# Designing a minibinder against a plant alpha/beta hydrolase

The target is an alpha/beta hydrolase fold-3 domain-containing protein from flowering plants (Mesangiospermae).

Target sequence: MSLIAEAPNFLKLYSDGSVKRFDPEIVPASLESTKGYKSKDVIIDSSKPITGRIFLPDYPTSSKKLPLLVYFHGGGFCIGSTTWLGYHNFLGDFSVTSQSIILSVDYRLAPEHRLPIAYEDCYTSLEWLGDQVSCEPLLQQIDLTRVFLSGDSAGGNIAHHVAVKAIQNNECPLKIKGLMLIHPYFGSEKRTKNEMADESIKDVAMNDMFWRLSIPEGLNRDYFGCNFEKTDLSTSVWSKFPAIGVYVAGKDFLKERGVRYAEFLKKKGVKEVELVEAKEETHVFHVYYPESCATRLLQNQMSLFMEKY

Starting 72-residue minibinder: DLEDVVRELRRILDRVYDNRDDDNDYEVESSRHGDGNRFTVKVKSRNSGDSIEYEYENGNKTIRYYSSDDDD

Modelled complex:
Amino acid sequence: MSLIAEAPNFLKLYSDGSVKRFDPEIVPASLESTKGYKSKDVIIDSSKPITGRIFLPDYPTSSKKLPLLVYFHGGGFCIGSTTWLGYHNFLGDFSVTSQSIILSVDYRLAPEHRLPIAYEDCYTSLEWLGDQVSCEPLLQQIDLTRVFLSGDSAGGNIAHHVAVKAIQNNECPLKIKGLMLIHPYFGSEKRTKNEMADESIKDVAMNDMFWRLSIPEGLNRDYFGCNFEKTDLSTSVWSKFPAIGVYVAGKDFLKERGVRYAEFLKKKGVKEVELVEAKEETHVFHVYYPESCATRLLQNQMSLFMEKY
Amino acid sequence: DLEDVVRELRRILDRVYDNRDDDNDYEVESSRHGDGNRFTVKVKSRNSGDSIEYEYENGNKTIRYYSSDDDD
């Protein structure tokens, strides 16, 4: 058995097909109140598997039904989990701050399950929600007219593609009101000026490796999952695209791709697009520092977005 | 600096919206709020009516993209 691919500090792929992943601190779900919220693990599809974690506030500010956020974690499609401390804390706090019910989705990971599998699994979570609203007690207070998708990094990419699939599928049980994409992960074969700079060599190498492990075999970074400009969608799809907030960090290698994404959406006729830059922050700071001032500001911005739409 | 922001917004407007005649007829609106630590700039094409809005507050930059047919 020999090492055939490595993302240092994230994962190793061996010649026998085995994958060894970095394993950060995890937190169990608990129905006992913690910091004003509860959480519960659920099975979305036992055969694949696809699981998730529900978050809800203990003390709703009113008797009205709550908006729903479906969240897709980051990790280059190759790592991440709903159970990671940073995701658990961020989403628990956001459930309270936004007064929303949140489903965080554990989709199958690359390279064992390359794209489009993550898109299919996350879309399955929307179908599951449509079936479960009447029978899962923790979901019975959802306002089905206020459903939002969100995700960071690869999860932002997933949220985009899941939204497209939902718009194109008349049988989707949920109508997506808005998207909040945090530092979304996109690319292309053609480099940007930033990606061509000498100081970016290590970031580009890591970026390319994550894409190589996640893109379907035989394809490159112009695969439509990676390169949003290779999506061939009708103007009617773009006109139905939900309101979208694109969040970028000023010191994030991926910032330029996020800016280009927001501009692309508006050029395609998406009606409500905004871009928010946290000028001094780095890639996915909300996961590494869930209790920081910058993260609380992000949560407030996202909560205001959900109130506006 | 206001001039720099206006220049950036004009470039975004040209890049995002297609109508790029040499007629550079733009409207600019700006305002400050609070102690002057929050400001807003809007650049609108007189030809198309498309516009870009910039808002700065506490280290955060927000850009909103408007088409002439989005509202009114």

The site centres on a target strand, V273 to A278, with K271 and K279 in the adjoining loops. Nearby helices supply A262, E263, K266, K267, L297, Q301 and K308. Below, residues numbered above 72 are the target's and the rest are the binder's.

Every structure and every effect on binding described here comes from computation, not experiment.

At the start, binder strand 4 pairs with the target strand through backbone hydrogen bonds, while binder helix 1 rests against E263 and K266. Each variant is made from, and compared with, the working design, meaning the best one so far.

## Helix 1 and the paired strands

If the Y56Q and Y66N variant were built, would it beat the working design?

Result: Probably not; it is predicted to fall far short. Y56, on strand 3, only grazes K279, and Y66, on strand 4, only grazes K266. With both replaced, the binder cannot be placed reliably. Such light contacts hardly explain the loss, though the rings may support the binder's own fold.

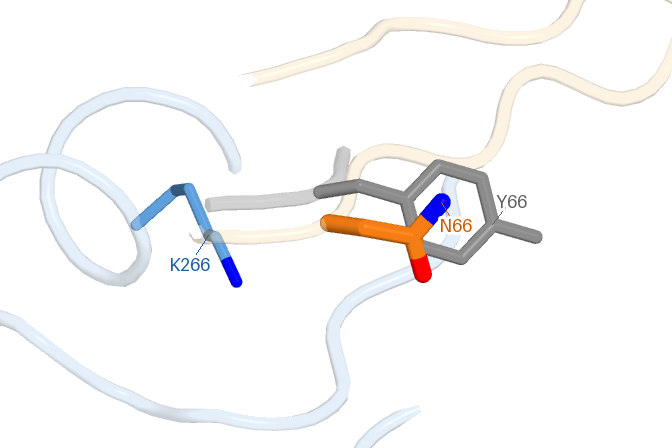
Y66N on the working design's pose near K266, with old side chains gray, new ones orange and target residues blue. These views use one predicted model apiece and draw its polar contacts as dashes; some don't hold up in repeat predictions, and the text doesn't count them.

What happens to binding with R15Y and Y17K?

Result: Predicted binding drops sharply. In helix 1, R15 forms a salt bridge with E263 and Y17 leans on K266. Tyrosine cannot supply that salt bridge, and lysine would bring a positive charge near K266. Either could explain why no dependable pose emerges.

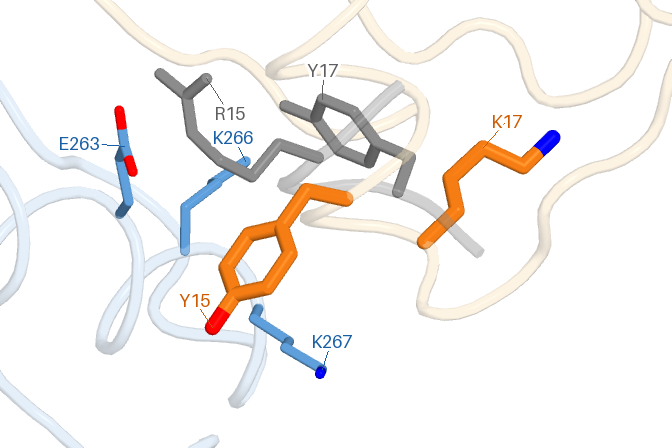
R15Y and Y17K near E263, K266 and K267.

Should K61G and Y65F go into an affinity-maturation round?

Result: No; they are expected to undermine binding badly. K61 pairs its backbone with E277. Y65 pairs with V273, nestles among E263, K266 and V273, and hydrogen-bonds to K266 through its backbone. The variant's placement is uncertain. Phenylalanine keeps the ring, while flexible glycine could loosen the strand, but their effects cannot be separated.

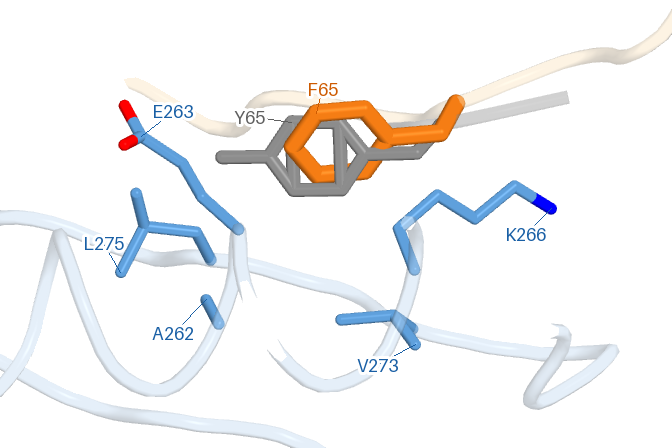
Y65F among A262, E263, K266, V273 and L275.

Is the version with G59L and K61E a better binder?

Result: No, it is predicted to be far poorer, with no trustworthy pose. G59, in the loop before strand 4, makes a backbone hydrogen bond with K279. Leucine may not suit a turn built on glycine, and glutamate at 61 could repel E277.

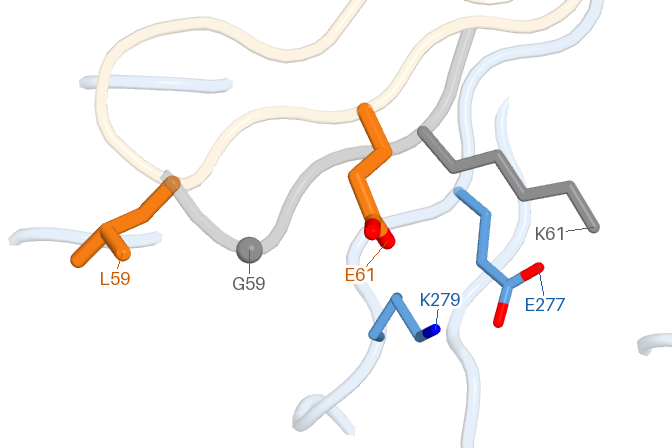
G59L and K61E on the working design's pose, beside E277 and K279.

How do I12K, Y17Q and Y65R affect binding?

Result: Unfavourably; modelled binding suffers greatly and the binder finds no settled position. I12, in helix 1, brushes E263, and both tyrosines lie against K266. The variant trades these largely nonpolar surfaces for polar or charged ones, which may disrupt both the interface and the binder's core.

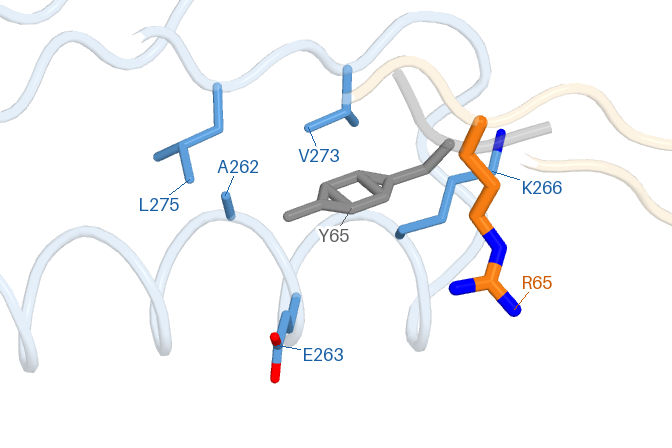
Y65R on the working design's pose, among A262, E263, K266, V273 and L275.

What is the verdict on K61D and S67T: tighter, looser or the same?

Result: Much looser, by prediction, and without a credible pose. S67, in the loop after strand 4, makes only glancing contact with K266. Aspartate at 61 is a plausible culprit, since it favours strands poorly and would put an acid beside E277, but it is not tested alone.

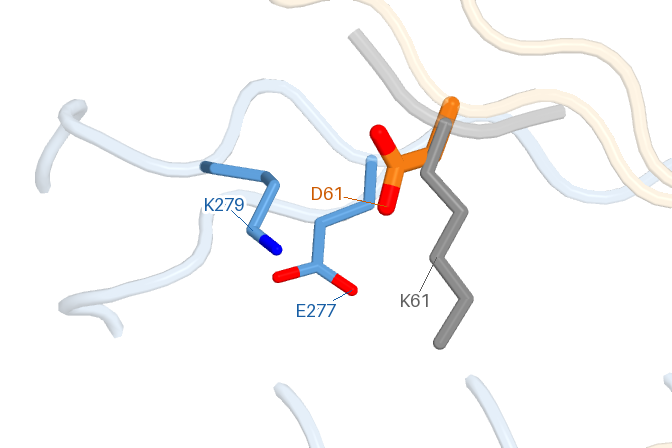
K61D on the working design's pose, beside E277 and K279.

Would a variant carrying Y17R, T62R and Y65N outperform the working design?

Result: Probably not; computed binding is far weaker, and the pose changes. R17 has no lasting target contact, and position 62 moves from V276 to L275. N65 leaves the tyrosine's site to pair with E277 and K279 and hydrogen-bond to Q301. These new bonds apparently cannot replace the original arrangement.

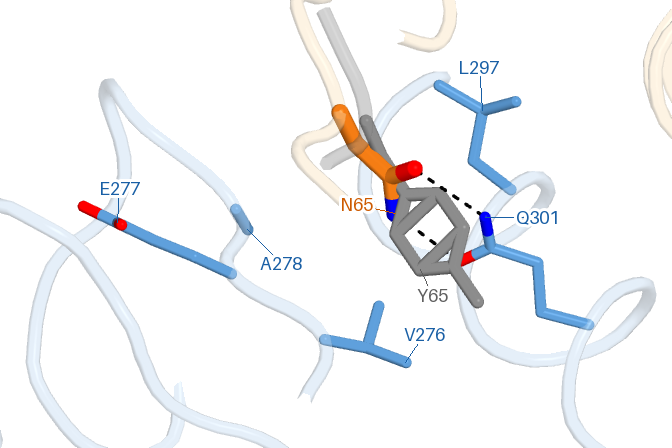
Y65N, with the two binders overlaid, near V276, E277, A278, L297 and Q301.

What does introducing R15Y and T62W do to binding?

Result: Predicted binding falls steeply, leaving no reliable pose. The R15 salt bridge with E263 is again removed, and the compact threonine against V276 becomes a bulky tryptophan. Lost charge pairing, crowding or both could be responsible.

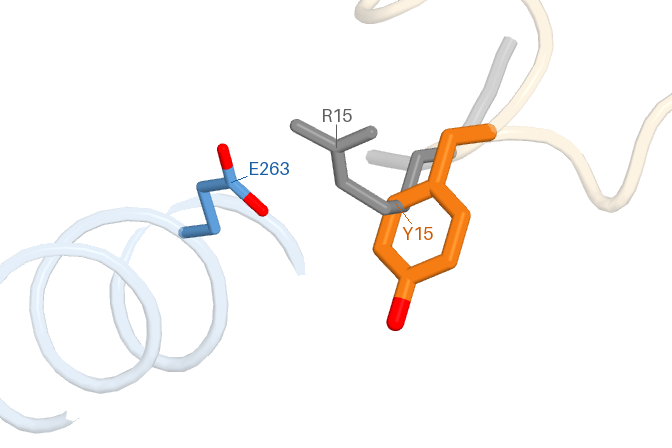
R15Y on the working design's pose, beside E263.

Do I12N, I63Y and Y65S belong in a maturation round?

Result: No; they are expected to weaken binding severely, and the binder's position is unresolved. I12 skims E263, and I63 pairs its backbone with L275. Serine cannot fill the space Y65 occupies, while asparagine at 12 and tyrosine at 63 may disturb the packing between binder helix and sheet.

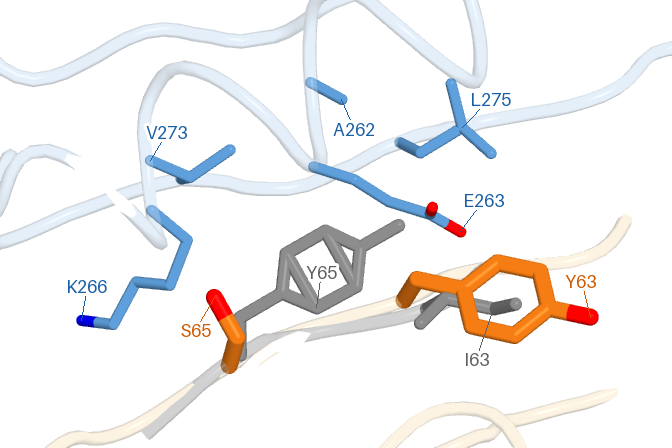
I63Y and Y65S on the working design's pose, near A262, E263, K266, V273 and L275.

## Strand 4 and its flanking loops

Does the binder do better with T62I and S67R?

Result: Yes, it is predicted to be the better binder, and it becomes the working design. I62 keeps the contact with V276, offering a nonpolar partner to a nonpolar residue while retaining threonine's strand-friendly branching. R67 hydrogen-bonds to the backbone of K266, which serine only grazed. K61 also settles against E277, and I63 against L275. Either mutation, or both, may account for the gain.

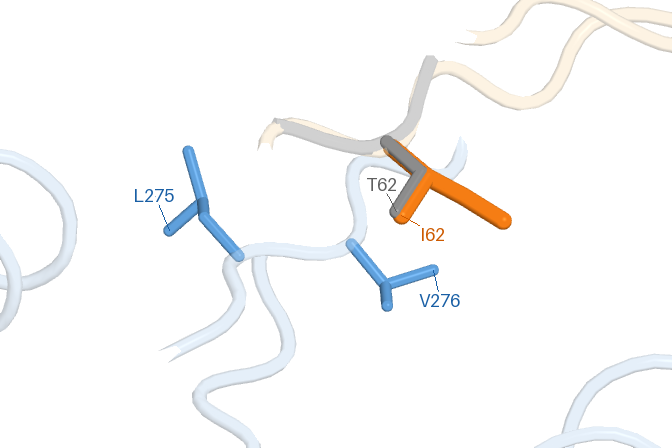
T62I beside L275 and V276.

What is the effect of Y17F and N60I?

Result: Strongly unfavourable in the model, which shows a different pose. F17 loses the tyrosine's contact with K266. Position 60, at the start of strand 4, moves from L297 to K266. The tyrosine hydroxyl may matter, but the contacts do not show which mutation drives the shift.

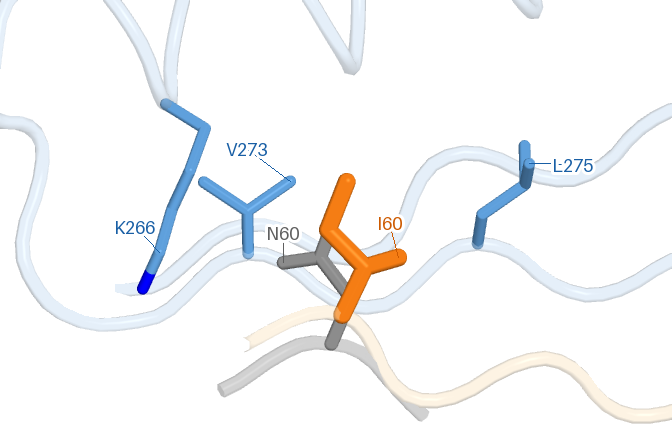
N60I, with the two binders overlaid, near K266, V273 and L275.

Is binding tighter, looser or the same with E55N, N60I and D70E?

Result: Tighter, by prediction, so all three mutations are carried forward. I60 now rests on A278, a suitably nonpolar neighbour, where asparagine touched L297. The longer E70 keeps the salt bridge with K266 and also reaches K271. Position 55, on strand 3, has no steady target contact either way. Elsewhere, Y56 settles against K279, and K61 comes close to that like charge.

No single mutation can take the credit, but N60I is evidently compatible with better predicted binding, which casts suspicion on Y17F in the previous variant.

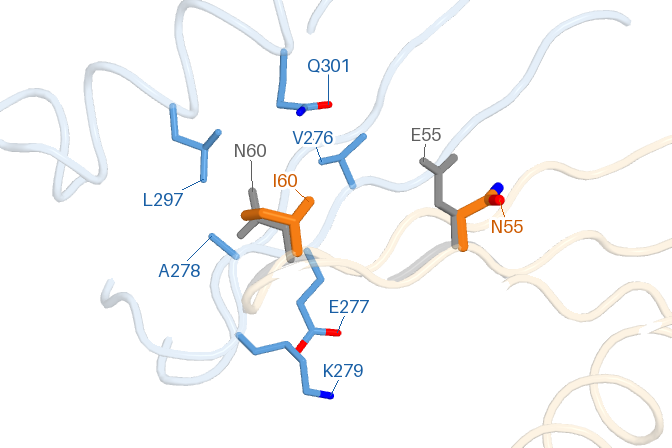
N60I and E55N, with V276, E277, A278, K279, L297 and Q301.

## The binder core and the strand beside E277

If built, would the N47K, K61V and I63T variant beat the working design?

Result: Probably not; they are predicted to be about even, so the working design stays. V61 keeps the backbone bond to E277 and the contact with K279, losing both lysine's salt bridge with E277 and its likely repulsion from K279. T63 still pairs with L275 but no longer packs against it, while I62 and R64 gain contact with E274. Loop position 47 makes no steady target contact. Gains and losses may cancel.

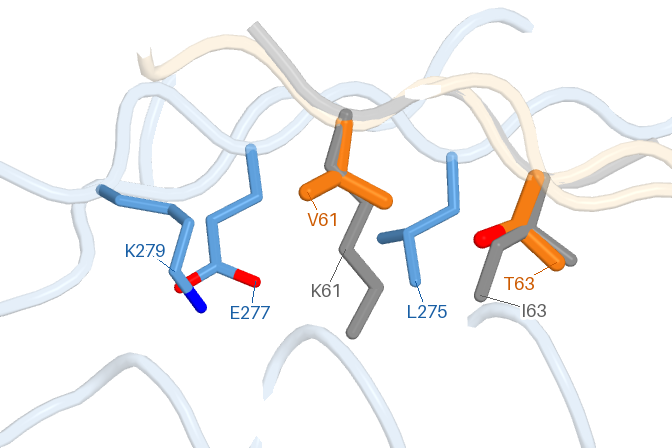
K61V and I63T beside L275, E277 and K279.

What happens to binding with R7D, K61V and I63T?

Result: Predicted binding stays about level, and the mutations are not kept. The strand behaves as in the previous variant: V61 and T63 hold their backbone bonds, packing on L275 is lost, and contact with E274 grows. Position 7, in helix 1, has no steady target contact with either charge.

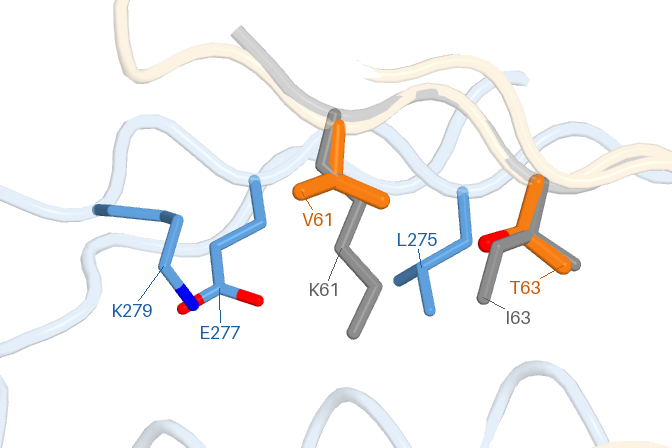
K61V and I63T with L275, E277 and K279.

Should L13H and K61V be taken into affinity maturation?

Result: Yes; they are predicted to boost binding, and this becomes the working design. V61 again pairs with E277 and touches K279 without bringing a positive charge, this time with I63 intact. Position 13, in helix 1, makes no steady target contact before or after, but binder loop residue D18 gains a salt bridge with K267. I63T may have masked a benefit of valine earlier, or H13 may help indirectly.

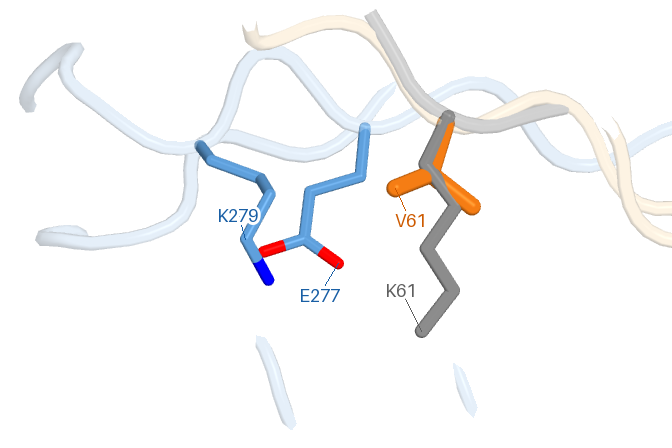
K61V beside E277 and K279.

Is the version with Y17F, D50H and I63T the better binder?

Result: No, it is expected to be much poorer, and its pose is unreliable. Beforehand, Y17 lies against K266, I63 pairs with and packs against L275, and D50, on strand 3, has no steady target contact. I63T appeared in two neutral variants, whereas both Y17F variants fare badly. That points toward position 17 without excluding D50H.

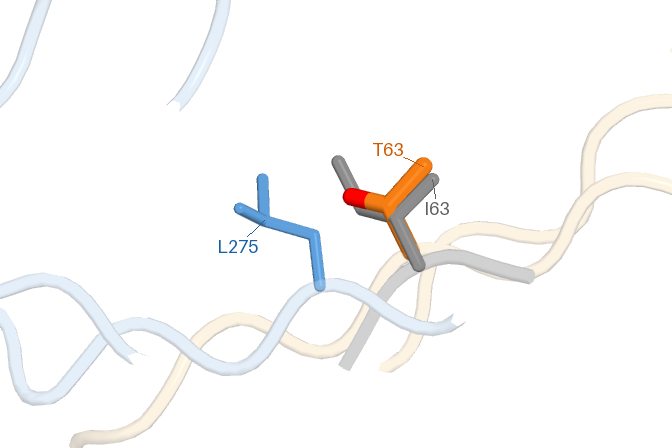
I63T on the working design's pose, beside L275.

## What the target wants from a binder

The best design is the L13H and K61V variant, which also carries E55N, N60I, T62I, S67R and D70E. Its modelled interface is confident, and its predicted binding is far better than the start's.

Final sequence: DLEDVVRELRRIHDRVYDNRDDDNDYEVESSRHGDGNRFTVKVKSRNSGDSIEYNYENGIVIIRYYRSDEDD

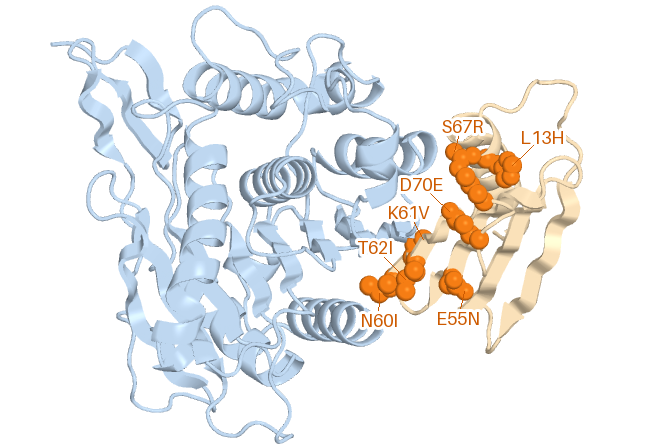
The final complex, with the target pale blue, the binder pale orange and side chains that differ from the start as orange spheres.

The predictions favour a binder strand that pairs with the target's, with backbone bonds from G59 to K279, V61 to E277 and I63 to L275. Branched nonpolar side chains suit positions 60 to 63: I60 against A278 and L297, V61 against K279, I62 against E274 and V276, and I63 against L275.

Around the target helix, they favour keeping I12 and V16 against E263, and tyrosines 17 and 65 against K266. Opposite charges complete the interface, with R15 meeting E263, D18 meeting K267, R64 meeting E274 and E70 meeting K266. R67 reaches the backbone of K266 and K267.

They argue against replacing R15, Y17 or Y65, against glycine or an acid at 61, and against tryptophan or arginine at 62. Every variant combines mutations, so these warnings are inferences, best supported where the same position recurs in variants with much weaker predicted binding.